The starting design is a 122-residue nanobody modelled against a DUF86 domain-containing protein from Gracilimonas. All structures here are computed, and the effect of each swap is inferred from a prediction of interface quality rather than measured.

Target sequence: MKPESRDVERINHIYEAILAIQSFTDNVSEIEFRESALIQSAVIRQFEILGEAASKVTEITKEKYPEVEWRVIKDFRNLLIYEYFRIEVTEIWYSIQYDIPDLKRKIESIRSV

Starting design: DVQLVESGGGSVQAGGSLRLSCAASGRSESIKLMAWFRQAPGKEREFVVAINPSLQFTSYADSVKGRFTISVDNAKDTVYLQMNSLKPEDTAVYYCAANSYDNNDDNKDDYWGLGTQVTVSS

Backbone model:
């Protein structure tokens, strides 16, 4: 099995994580997000899953879809895992509101090919 | 207010199974997310799993994925945690938690149960 043949599974894992993040934050205000350790924990775990899946996507696929910011996704995951004391909850909230919908559109485009 | 009551804790040997229950009452219809957290002696409370009961999206901690399964009985406002292939490192007090977003003044945030002890011996 060629390494890139597993990229479909990795792309699906990214998509599922996006859907989970959106489901956990549906009808959630920024204030509610900032005050809920429960919602934050559920969302952060999905960002970790998303970033891990993205990091495993092969260079062949990454070169085919350069519109996805593969390095930024990896760097955000690393920040969450290794430097969690540096991350502000508002940065996660910003990512939920702006980065996640943008990534979703790009991932849907990949999945439709 | 939402009240959460855990049950099903106990002692088992490694490799065994337990099923935890968390019954929600009070303003339980406003719950958007339910979760389990656990705290081992001398450690910080850690996330185990969450579920959106309406859409049934789940988020599992890496350490329990594949071994633990969360499920919901909406008719009883109850979530369950099926814990299989238990390991000594799963020993902890397990806390049920819920987030409700339809509260006026209490910051509508997280409600916590009192916890149930799970002990896994080798």
């Amino acid at each position: 099995m060629k390494p890139e043949s597993r990229d479909v599974e990795r792309i699906n894992h990214i998509y599922e994580a996006i859907l989970a993040i959106q489901s956990f934050t549906d009808n959630v205000s920024e204030i509610e997000f900032r005050e809920s350790a429960l919602i934050q924990s559920a969302v952060i775990r999905q960002f970790e899953i998303l970033g891990e899946a993205a990091s495993k996507v092969t260079e062949i696929t990454k070169e085919k879809y350069p519109e996805v910011e593969w390095r930024v996704i990896k760097d955000f995951r690393n920040l969450l895992i290794y430097e969690y004391f540096r991350i502000e909850v508002t940065e996660i909230w910003y990512s939920i509101q702006y980065d996640i919908p943008d990534l979703k559109r790009k991932i849907e485009s990949i999945r439709s090919v | 207010d939402v009240q959460l009551v855990e049950s099903g804790g106990g002692s088992v040997q490694a490799g065994g199974s337990l099923r935890l229950s968390c019954a929600a009452s009070g303003r339980s219809e406003s719950i958007k997310l339910m979760a389990w957290f656990r705290q081992a002696p001398g450690k910080e409370r850690e996330f185990v799993v969450a579920i959106n009961p309406s859409l049934q999206f789940t988020s599992y901690a890496d350490s329990v994925k594949g071994r633990f399964t969360i499920s919901v009985d909406n008719a009883k406002d109850t979530v369950y945690l099926q814990m299989n292939s238990l390991k000594p490192e799963d020993t902890a007090v397990y806390y049920c938690a819920a987030n409700s977003y339809d509260n006026n003044d209490d910051n509508k945030d997280d409600y916590w149960g009192l916890g149930t002890q799970v002990t896994v011996s080798s």

Residues are numbered sequentially along each chain, not by an antibody scheme. The binder meets a largely helical surface with all three complementarity-determining regions (CDRs) and part of its framework. Binder Leu33, Ala35, Phe37 and Phe47 cover a mostly nonpolar patch that includes target Phe24, Leu38, Ile39 and Ala42. On one side, CDR2 lies against target Leu19, Ala20, Ser23 and Gln46, and framework Asp62 forms a salt bridge with target Arg45. On the other, CDR3 reaches target Glu32 and the stretch from Ser36 to Ile39. Each mutant is made from and compared with the working design, the best so far, which is initially this sequence.

## Mutant 1: D110S

With D110S in CDR3, the modelled interface deteriorates sharply. Binder Asp110 rests against target Ser36 and hydrogen-bonds to it and to the backbone of Ala37 and Leu38. A carboxylate suits such a site, where the start of a helix typically exposes backbone NH groups. The mutant has no reliable pose, but the short, neutral serine probably cannot provide the same anchor.

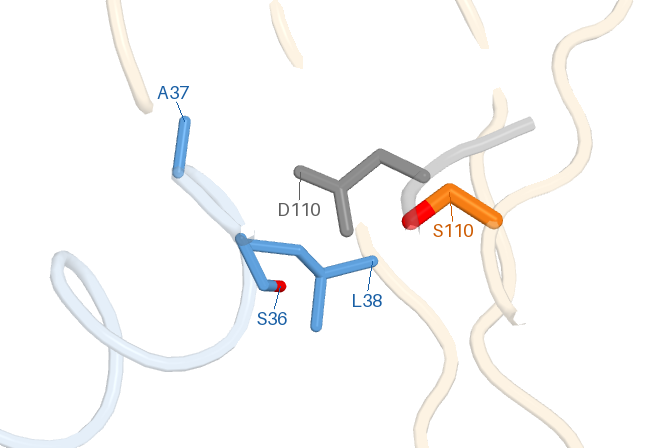
D110S, with the old side chain in gray, the new one in orange, and target Ser36, Ala37 and Leu38 in blue. Throughout, dashed lines are the polar contacts of just the one model drawn; the text counts only contacts that most of the models share.

## Mutant 2: D109F

The neighboring swap D109F is strongly disfavored by the calculation. Binder Asp109 has no consistent contact with the target, and the mutant cannot be placed with confidence, so the contacts do not explain the loss. A bulky aromatic group may disturb the shape of CDR3.

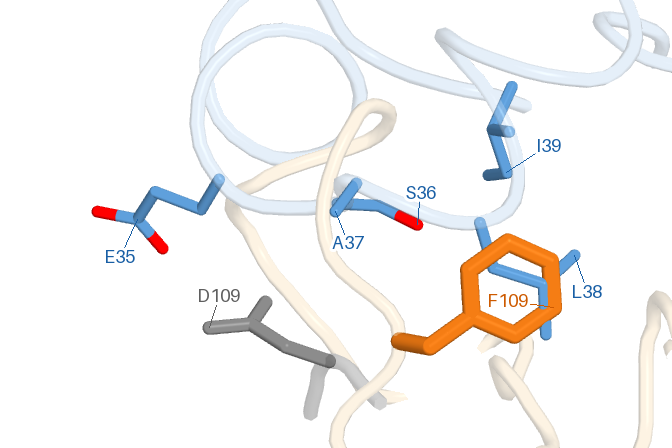
D109F laid onto the working design's pose, near target Glu35 through Ile39.

## Mutant 3: D110E

D110E leaves the modelled interface about level and is not kept. Glutamate retains the packing and hydrogen bond with target Ser36, though not the backbone bonds to Ala37 and Leu38. Binder Asn99 also loses its bond to target Ser36, and binder Phe47 its contact with target Arg45. Set beside serine, this suggests that the carboxylate matters more than its exact hydrogen bonds.

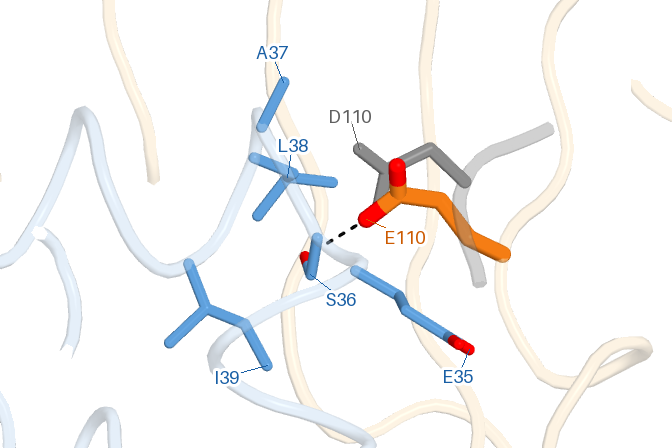
D110E beside target Glu35 through Ile39.

## Mutant 4: Y101I

Y101I, in CDR3, performs much like the working design in silico. Binder Tyr101 only grazes target Asn27 and Glu32, and isoleucine is similarly loose against Asp26, Asn27 and Val28. Binder Lys32 gains a hydrogen bond to the backbone of target Asp26, without evident benefit. The aromatic ring seems dispensable here, but tyrosine stays.

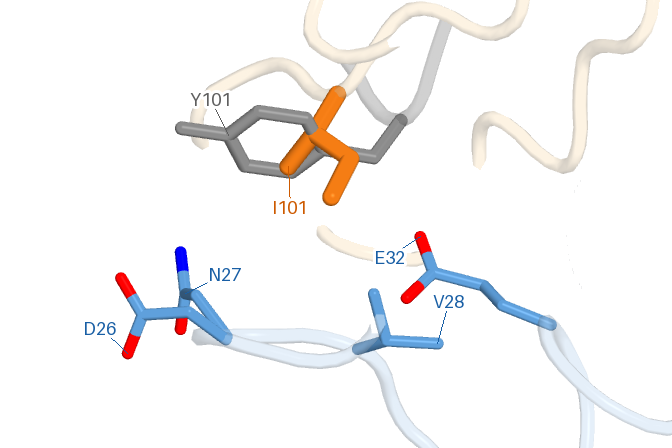
Y101I with target Asp26, Asn27, Val28 and Glu32.

## Mutant 5: N99G

The calculation is essentially indifferent to N99G in CDR3, which is not adopted. Binder Asn99 hydrogen-bonds to target Ser36 and lies against Leu38 and Ile39, whereas glycine scarcely reaches Leu38. Binder Tyr101, however, now contacts target Glu32 and Ser36 and hydrogen-bonds to the latter, which may compensate for the missing side chain.

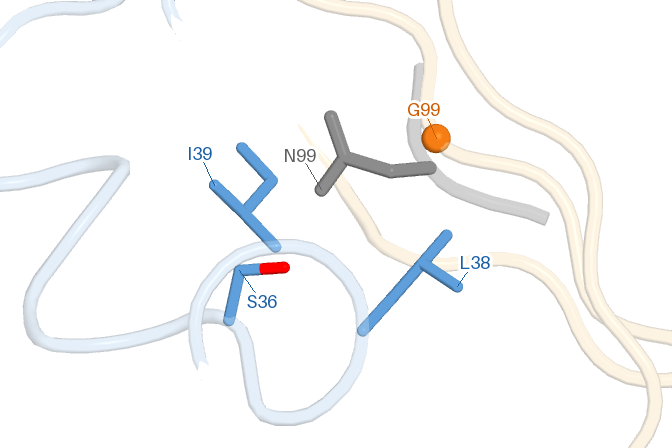
N99G facing target Ser36, Leu38 and Ile39.

## Mutant 6: S59F

S59F, in CDR2, underperforms badly in silico. Binder Ser59 nestles against target Phe24 and Ala42, with hydrogen bonds to the Ala42 backbone and to Gln46. No dependable pose emerges for the mutant. Phenylalanine lacks the hydroxyl and is probably too large for a position so close to the target helix.

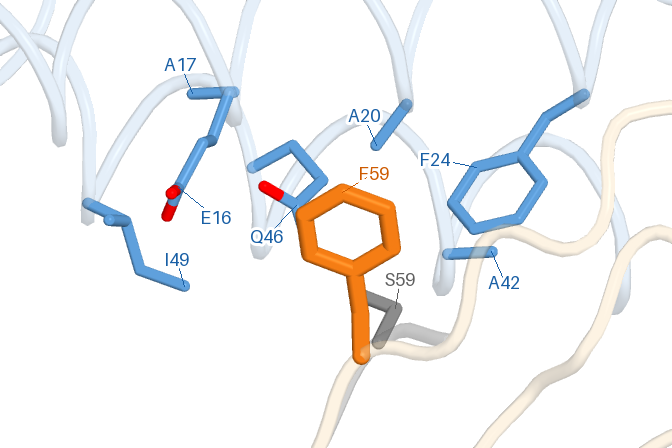
S59F superimposed on the working design's pose, among target residues including Ala20, Phe24, Ala42 and Gln46.

## Mutant 7: Y101R

Y101R makes no appreciable difference to the calculation and is set aside. Unlike the loosely placed tyrosine, arginine lies against target Asn27 and Val28 and hydrogen-bonds to the Asn27 backbone. The cost of ordering and desolvating a long, charged side chain may cancel these gains.

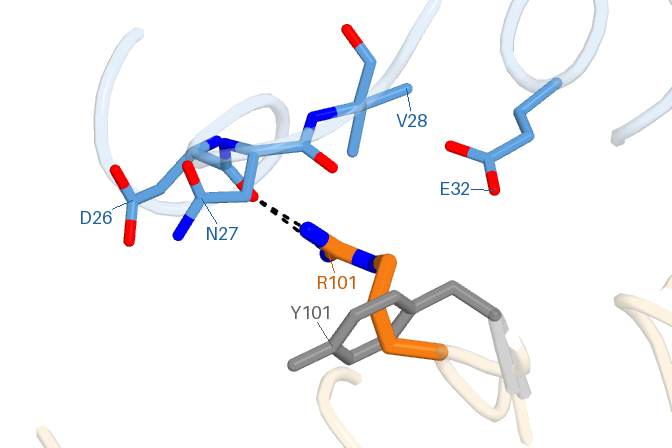
Y101R near target Asp26, Asn27, Val28 and Glu32.

## Mutant 8: N107E

N107E is neutral in silico and is not carried forward. Neither asparagine nor glutamate at this CDR3 position makes a lasting contact with the target, so the added charge presumably faces solvent.

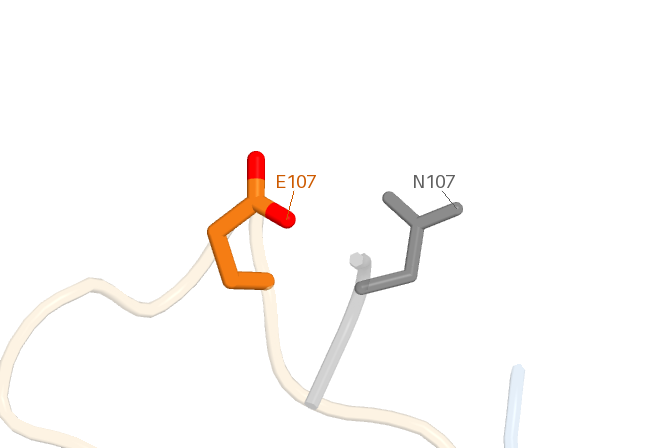
N107E, with the previous binder laid onto the new pose and no target residue close enough to draw.

## Mutant 9: L33A

With L33A in CDR1, the modelled interface improves, and this mutant becomes the working design. Binder Leu33 touches target Phe24, Leu38 and Ile39, while alanine keeps only Phe24. Elsewhere, binder Ala50 now meets target Phe24 and binder Asn52 gains a hydrogen bond to target Ser23, although binder Phe47 loses touch with target Arg45. Leucine may have been slightly too bulky, so that trimming it lets CDR2 settle against the target.

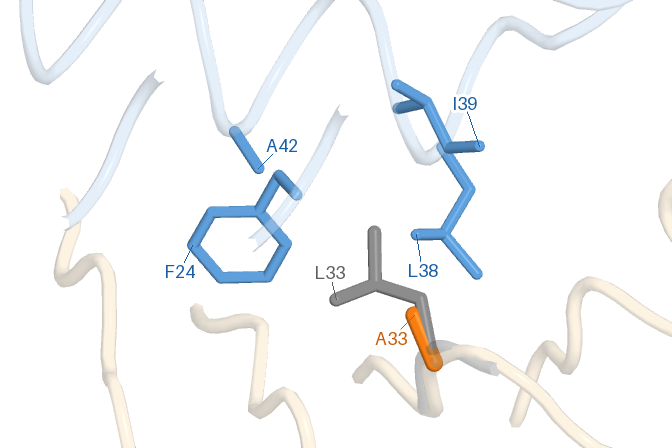
L33A against target Phe24, Leu38, Ile39 and Ala42.

## Mutant 10: A50L

The calculation heavily disfavors A50L in CDR2. In the new working design, the methyl group of binder Ala50 already reaches target Phe24. The leucine mutant yields no trustworthy pose, and crowding is a likely cause: a nonpolar side chain suits this patch only if there is room for it.

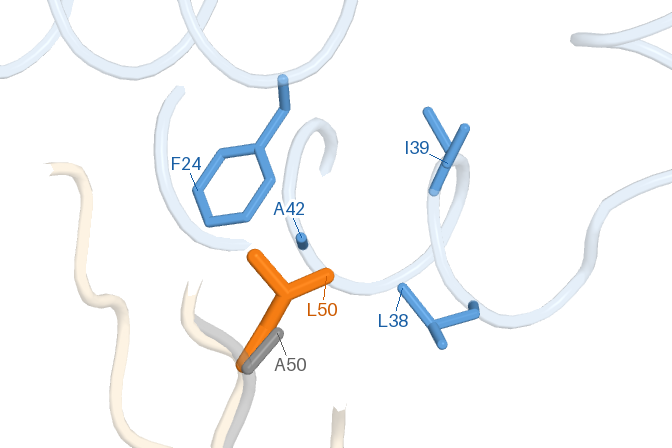
A50L laid onto the working design's pose, with target Phe24, Leu38, Ile39 and Ala42.

## Mutant 11: D110Y

D110Y underperforms the working design by a wide margin in silico. The bonds from binder Asp110 to target Ser36 and the Ala37 and Leu38 backbone give way to an uncertain pose. Both a small and a large hydroxyl-bearing residue now fare poorly where glutamate is tolerated, which points to a need for the carboxylate.

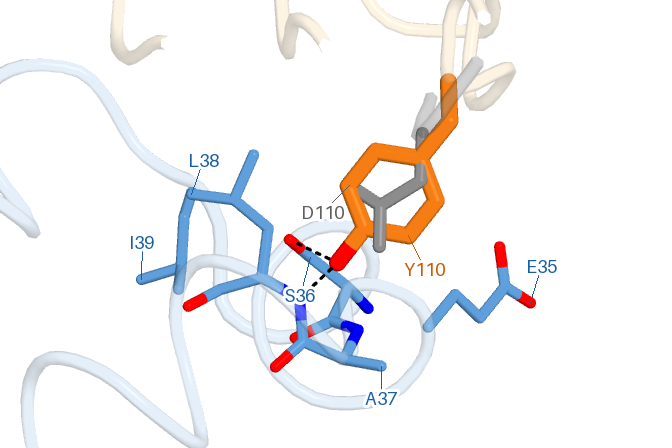
D110Y alongside target Glu35 through Ile39.

## Mutant 12: A35F

The modelled interface deteriorates severely with A35F in CDR1. Binder Ala35 sits against target Leu38, which is also contacted by binder Phe37 and Asn99. The mutant cannot be positioned reliably, plausibly because a phenyl ring would take the space that target Leu38 occupies.

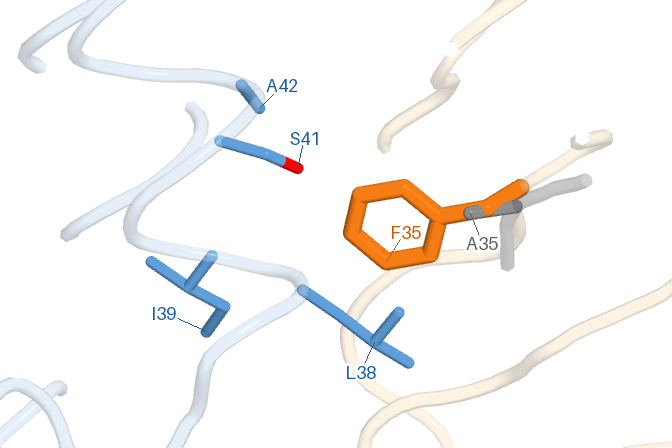
A35F with target Leu38, Ile39, Ser41 and Ala42.

## Mutant 13: I51V

I51V, in CDR2, is neither favored nor disfavored by the calculation, and isoleucine remains. Both residues only brush target Phe24, so shortening the side chain by one carbon appears to matter little to the interface.

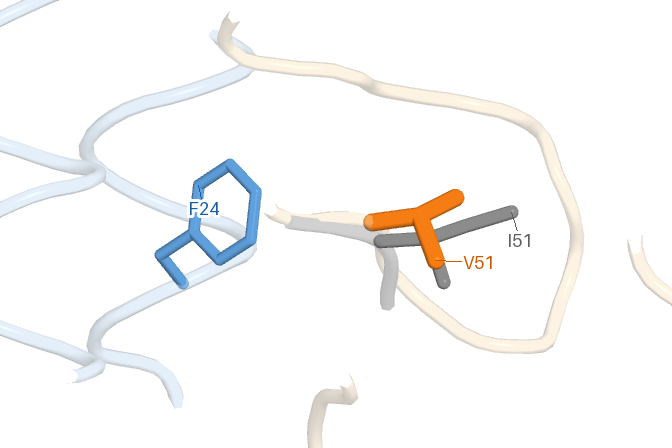
I51V near target Phe24.

## Mutant 14: T58L

T58L roughly matches the working design in silico and is not retained. This CDR2 position hydrogen-bonds to target Gln46 through its backbone, and leucine preserves that bond, which probably explains the tolerance. Binder Leu55 and Lys108 gain contacts with target Ser23 and Val28, respectively, while binder Ser59 loses its contact with target Phe24.

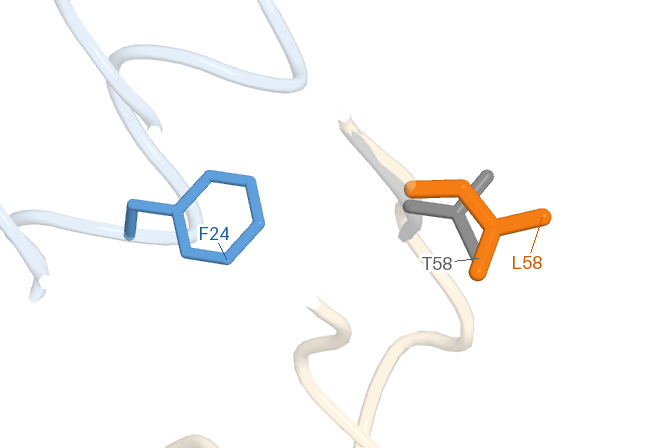
T58L shown with target Phe24.

## Mutant 15: K108L

K108L, in CDR3, outperforms the working design in silico and is carried forward with L33A. Before the swap, binder Lys108 lies against target Glu32, forms a salt bridge with it and hydrogen-bonds to the Asn27 backbone. Leucine gives up the salt bridge and the Asn27 bond, keeps the packing and its own backbone bond to Glu32, and adds contact with target Val28. Binder Lys32 also comes against Val28, while binder Ser59 loses touch with target Phe24. Covering the nonpolar valine may be worth more than polar interactions that compete with water.

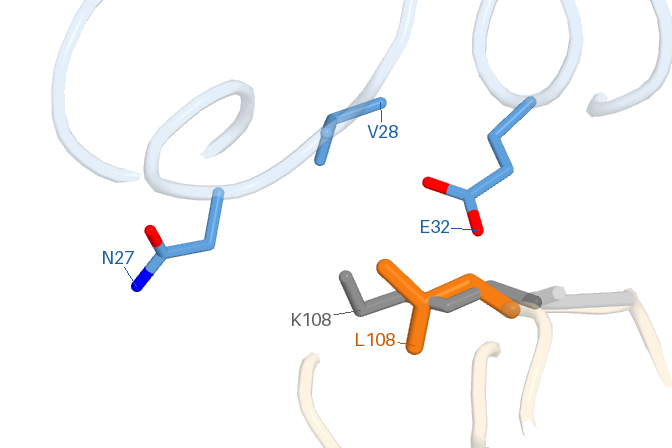
K108L beside target Asn27, Val28 and Glu32.

## Mutant 16: D110E

In this new background, D110E again leaves the modelled interface about level, and aspartate stays. This time glutamate reproduces the bonds to both target Ser36 and the Ala37 and Leu38 backbone. Binder Tyr101 gains packing and a hydrogen bond at target Asn27, and binder Asp109 no longer sits near the like-charged target Glu35. Perhaps offsetting this, binder Lys32 loses its contact with target Val28, and binder Asn99 its bond to target Ser36.

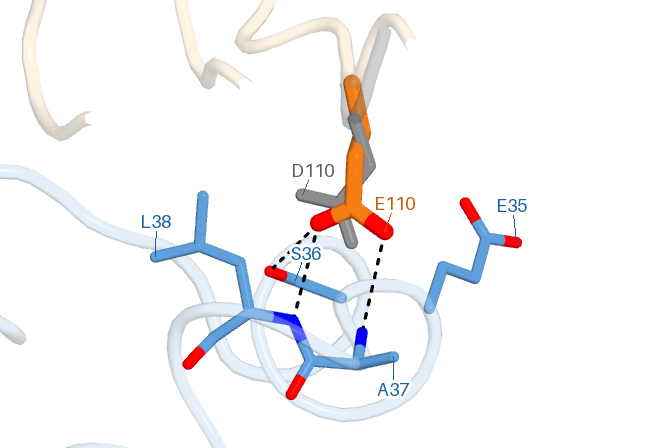
D110E with target Glu35, Ser36, Ala37 and Leu38.

## Mutant 17: N99V

N99V is disfavored by the calculation. Valine keeps asparagine's packing against target Leu38 and Ile39 but cannot bond to Ser36, and binder Lys32 loses a hydrogen bond to the target Ser23 backbone. The missing Ser36 bond is unlikely to be the whole explanation, since N99G loses it without penalty in an earlier background. Binder Tyr101 steps in for glycine but does not here, and the branched valine may also constrain the loop.

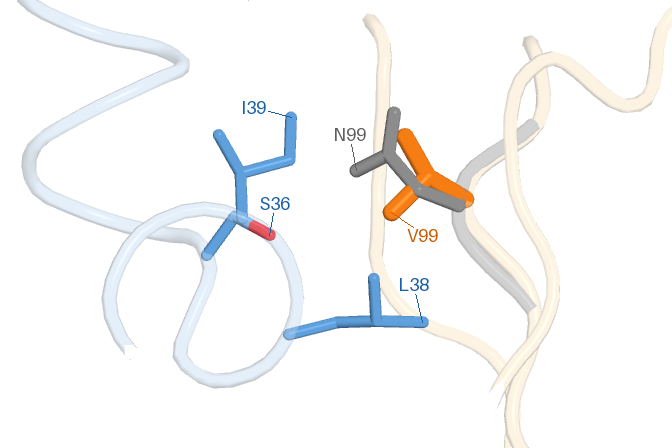
N99V against target Ser36, Leu38 and Ile39.

## Mutant 18: F57I

F57I, in CDR2, is on a par with the working design in silico and is not kept. Binder Phe57 spans target Leu19, Ala20 and Ser23, whereas isoleucine reaches only Ala20. Binder Ser59 gains packing against target Phe24 and Gln46 but loses it at Arg45, and binder Asn52 no longer rests on target Phe24. The loop seems able to redistribute its contacts around a smaller nonpolar residue.

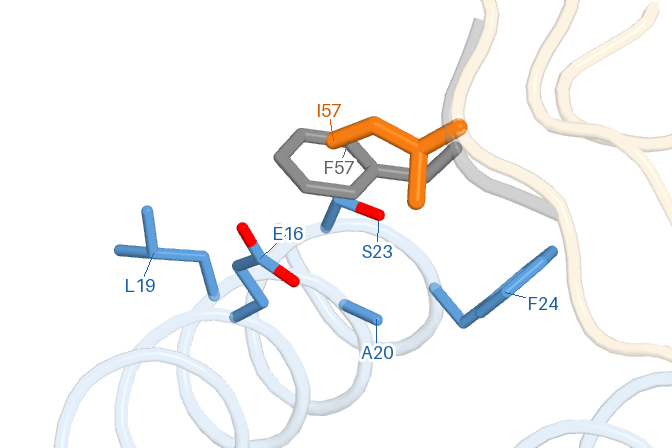
F57I near target Glu16, Leu19, Ala20, Ser23 and Phe24.

## The resulting design and the target's preferences

The best design overall is L33A/K108L. It far outperforms the starting design in silico, and its interface is predicted with confidence.

Final design: DVQLVESGGGSVQAGGSLRLSCAASGRSESIKAMAWFRQAPGKEREFVVAINPSLQFTSYADSVKGRFTISVDNAKDTVYLQMNSLKPEDTAVYYCAANSYDNNDDNLDDYWGLGTQVTVSS

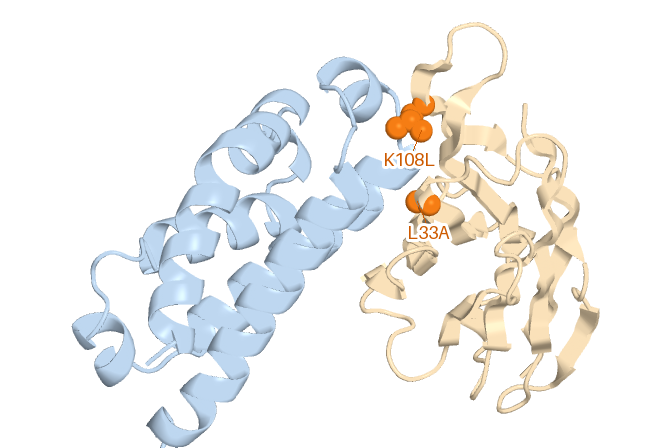
The final complex, with the target in pale blue, the binder in pale orange and the L33A/K108L side chains as orange spheres.

The predictions favor a binder that leaves room for target Phe24, Leu38 and Ala42. This means small side chains at the center: alanine at binder positions 33, 35 and 50, and serine at 59, where it bonds to target Gln46 and the Ala42 backbone. Around this center, they favor a carboxylate at binder position 110, either aspartate or glutamate, directed at target Ser36 and the adjoining backbone. Leucine is preferred to lysine at binder position 108, beside target Val28, and asparagine to valine at binder position 99, where glycine is also tolerated.

The final model also uses binder Phe37 and Phe47 against the target helix bearing Ser41, binder Lys32 and Asn52 for hydrogen bonds around target Ser23, and binder Asp62 for the salt bridge with target Arg45, although no mutant tests these positions. The swaps tried at binder positions 51, 57, 58, 101 and 107 make little predicted difference. The calculations weigh most heavily against adding bulk at binder positions 35, 50 and 59, removing the carboxylate at 110, and replacing Asp109 with phenylalanine, even though that aspartate makes no favorable contact with the target.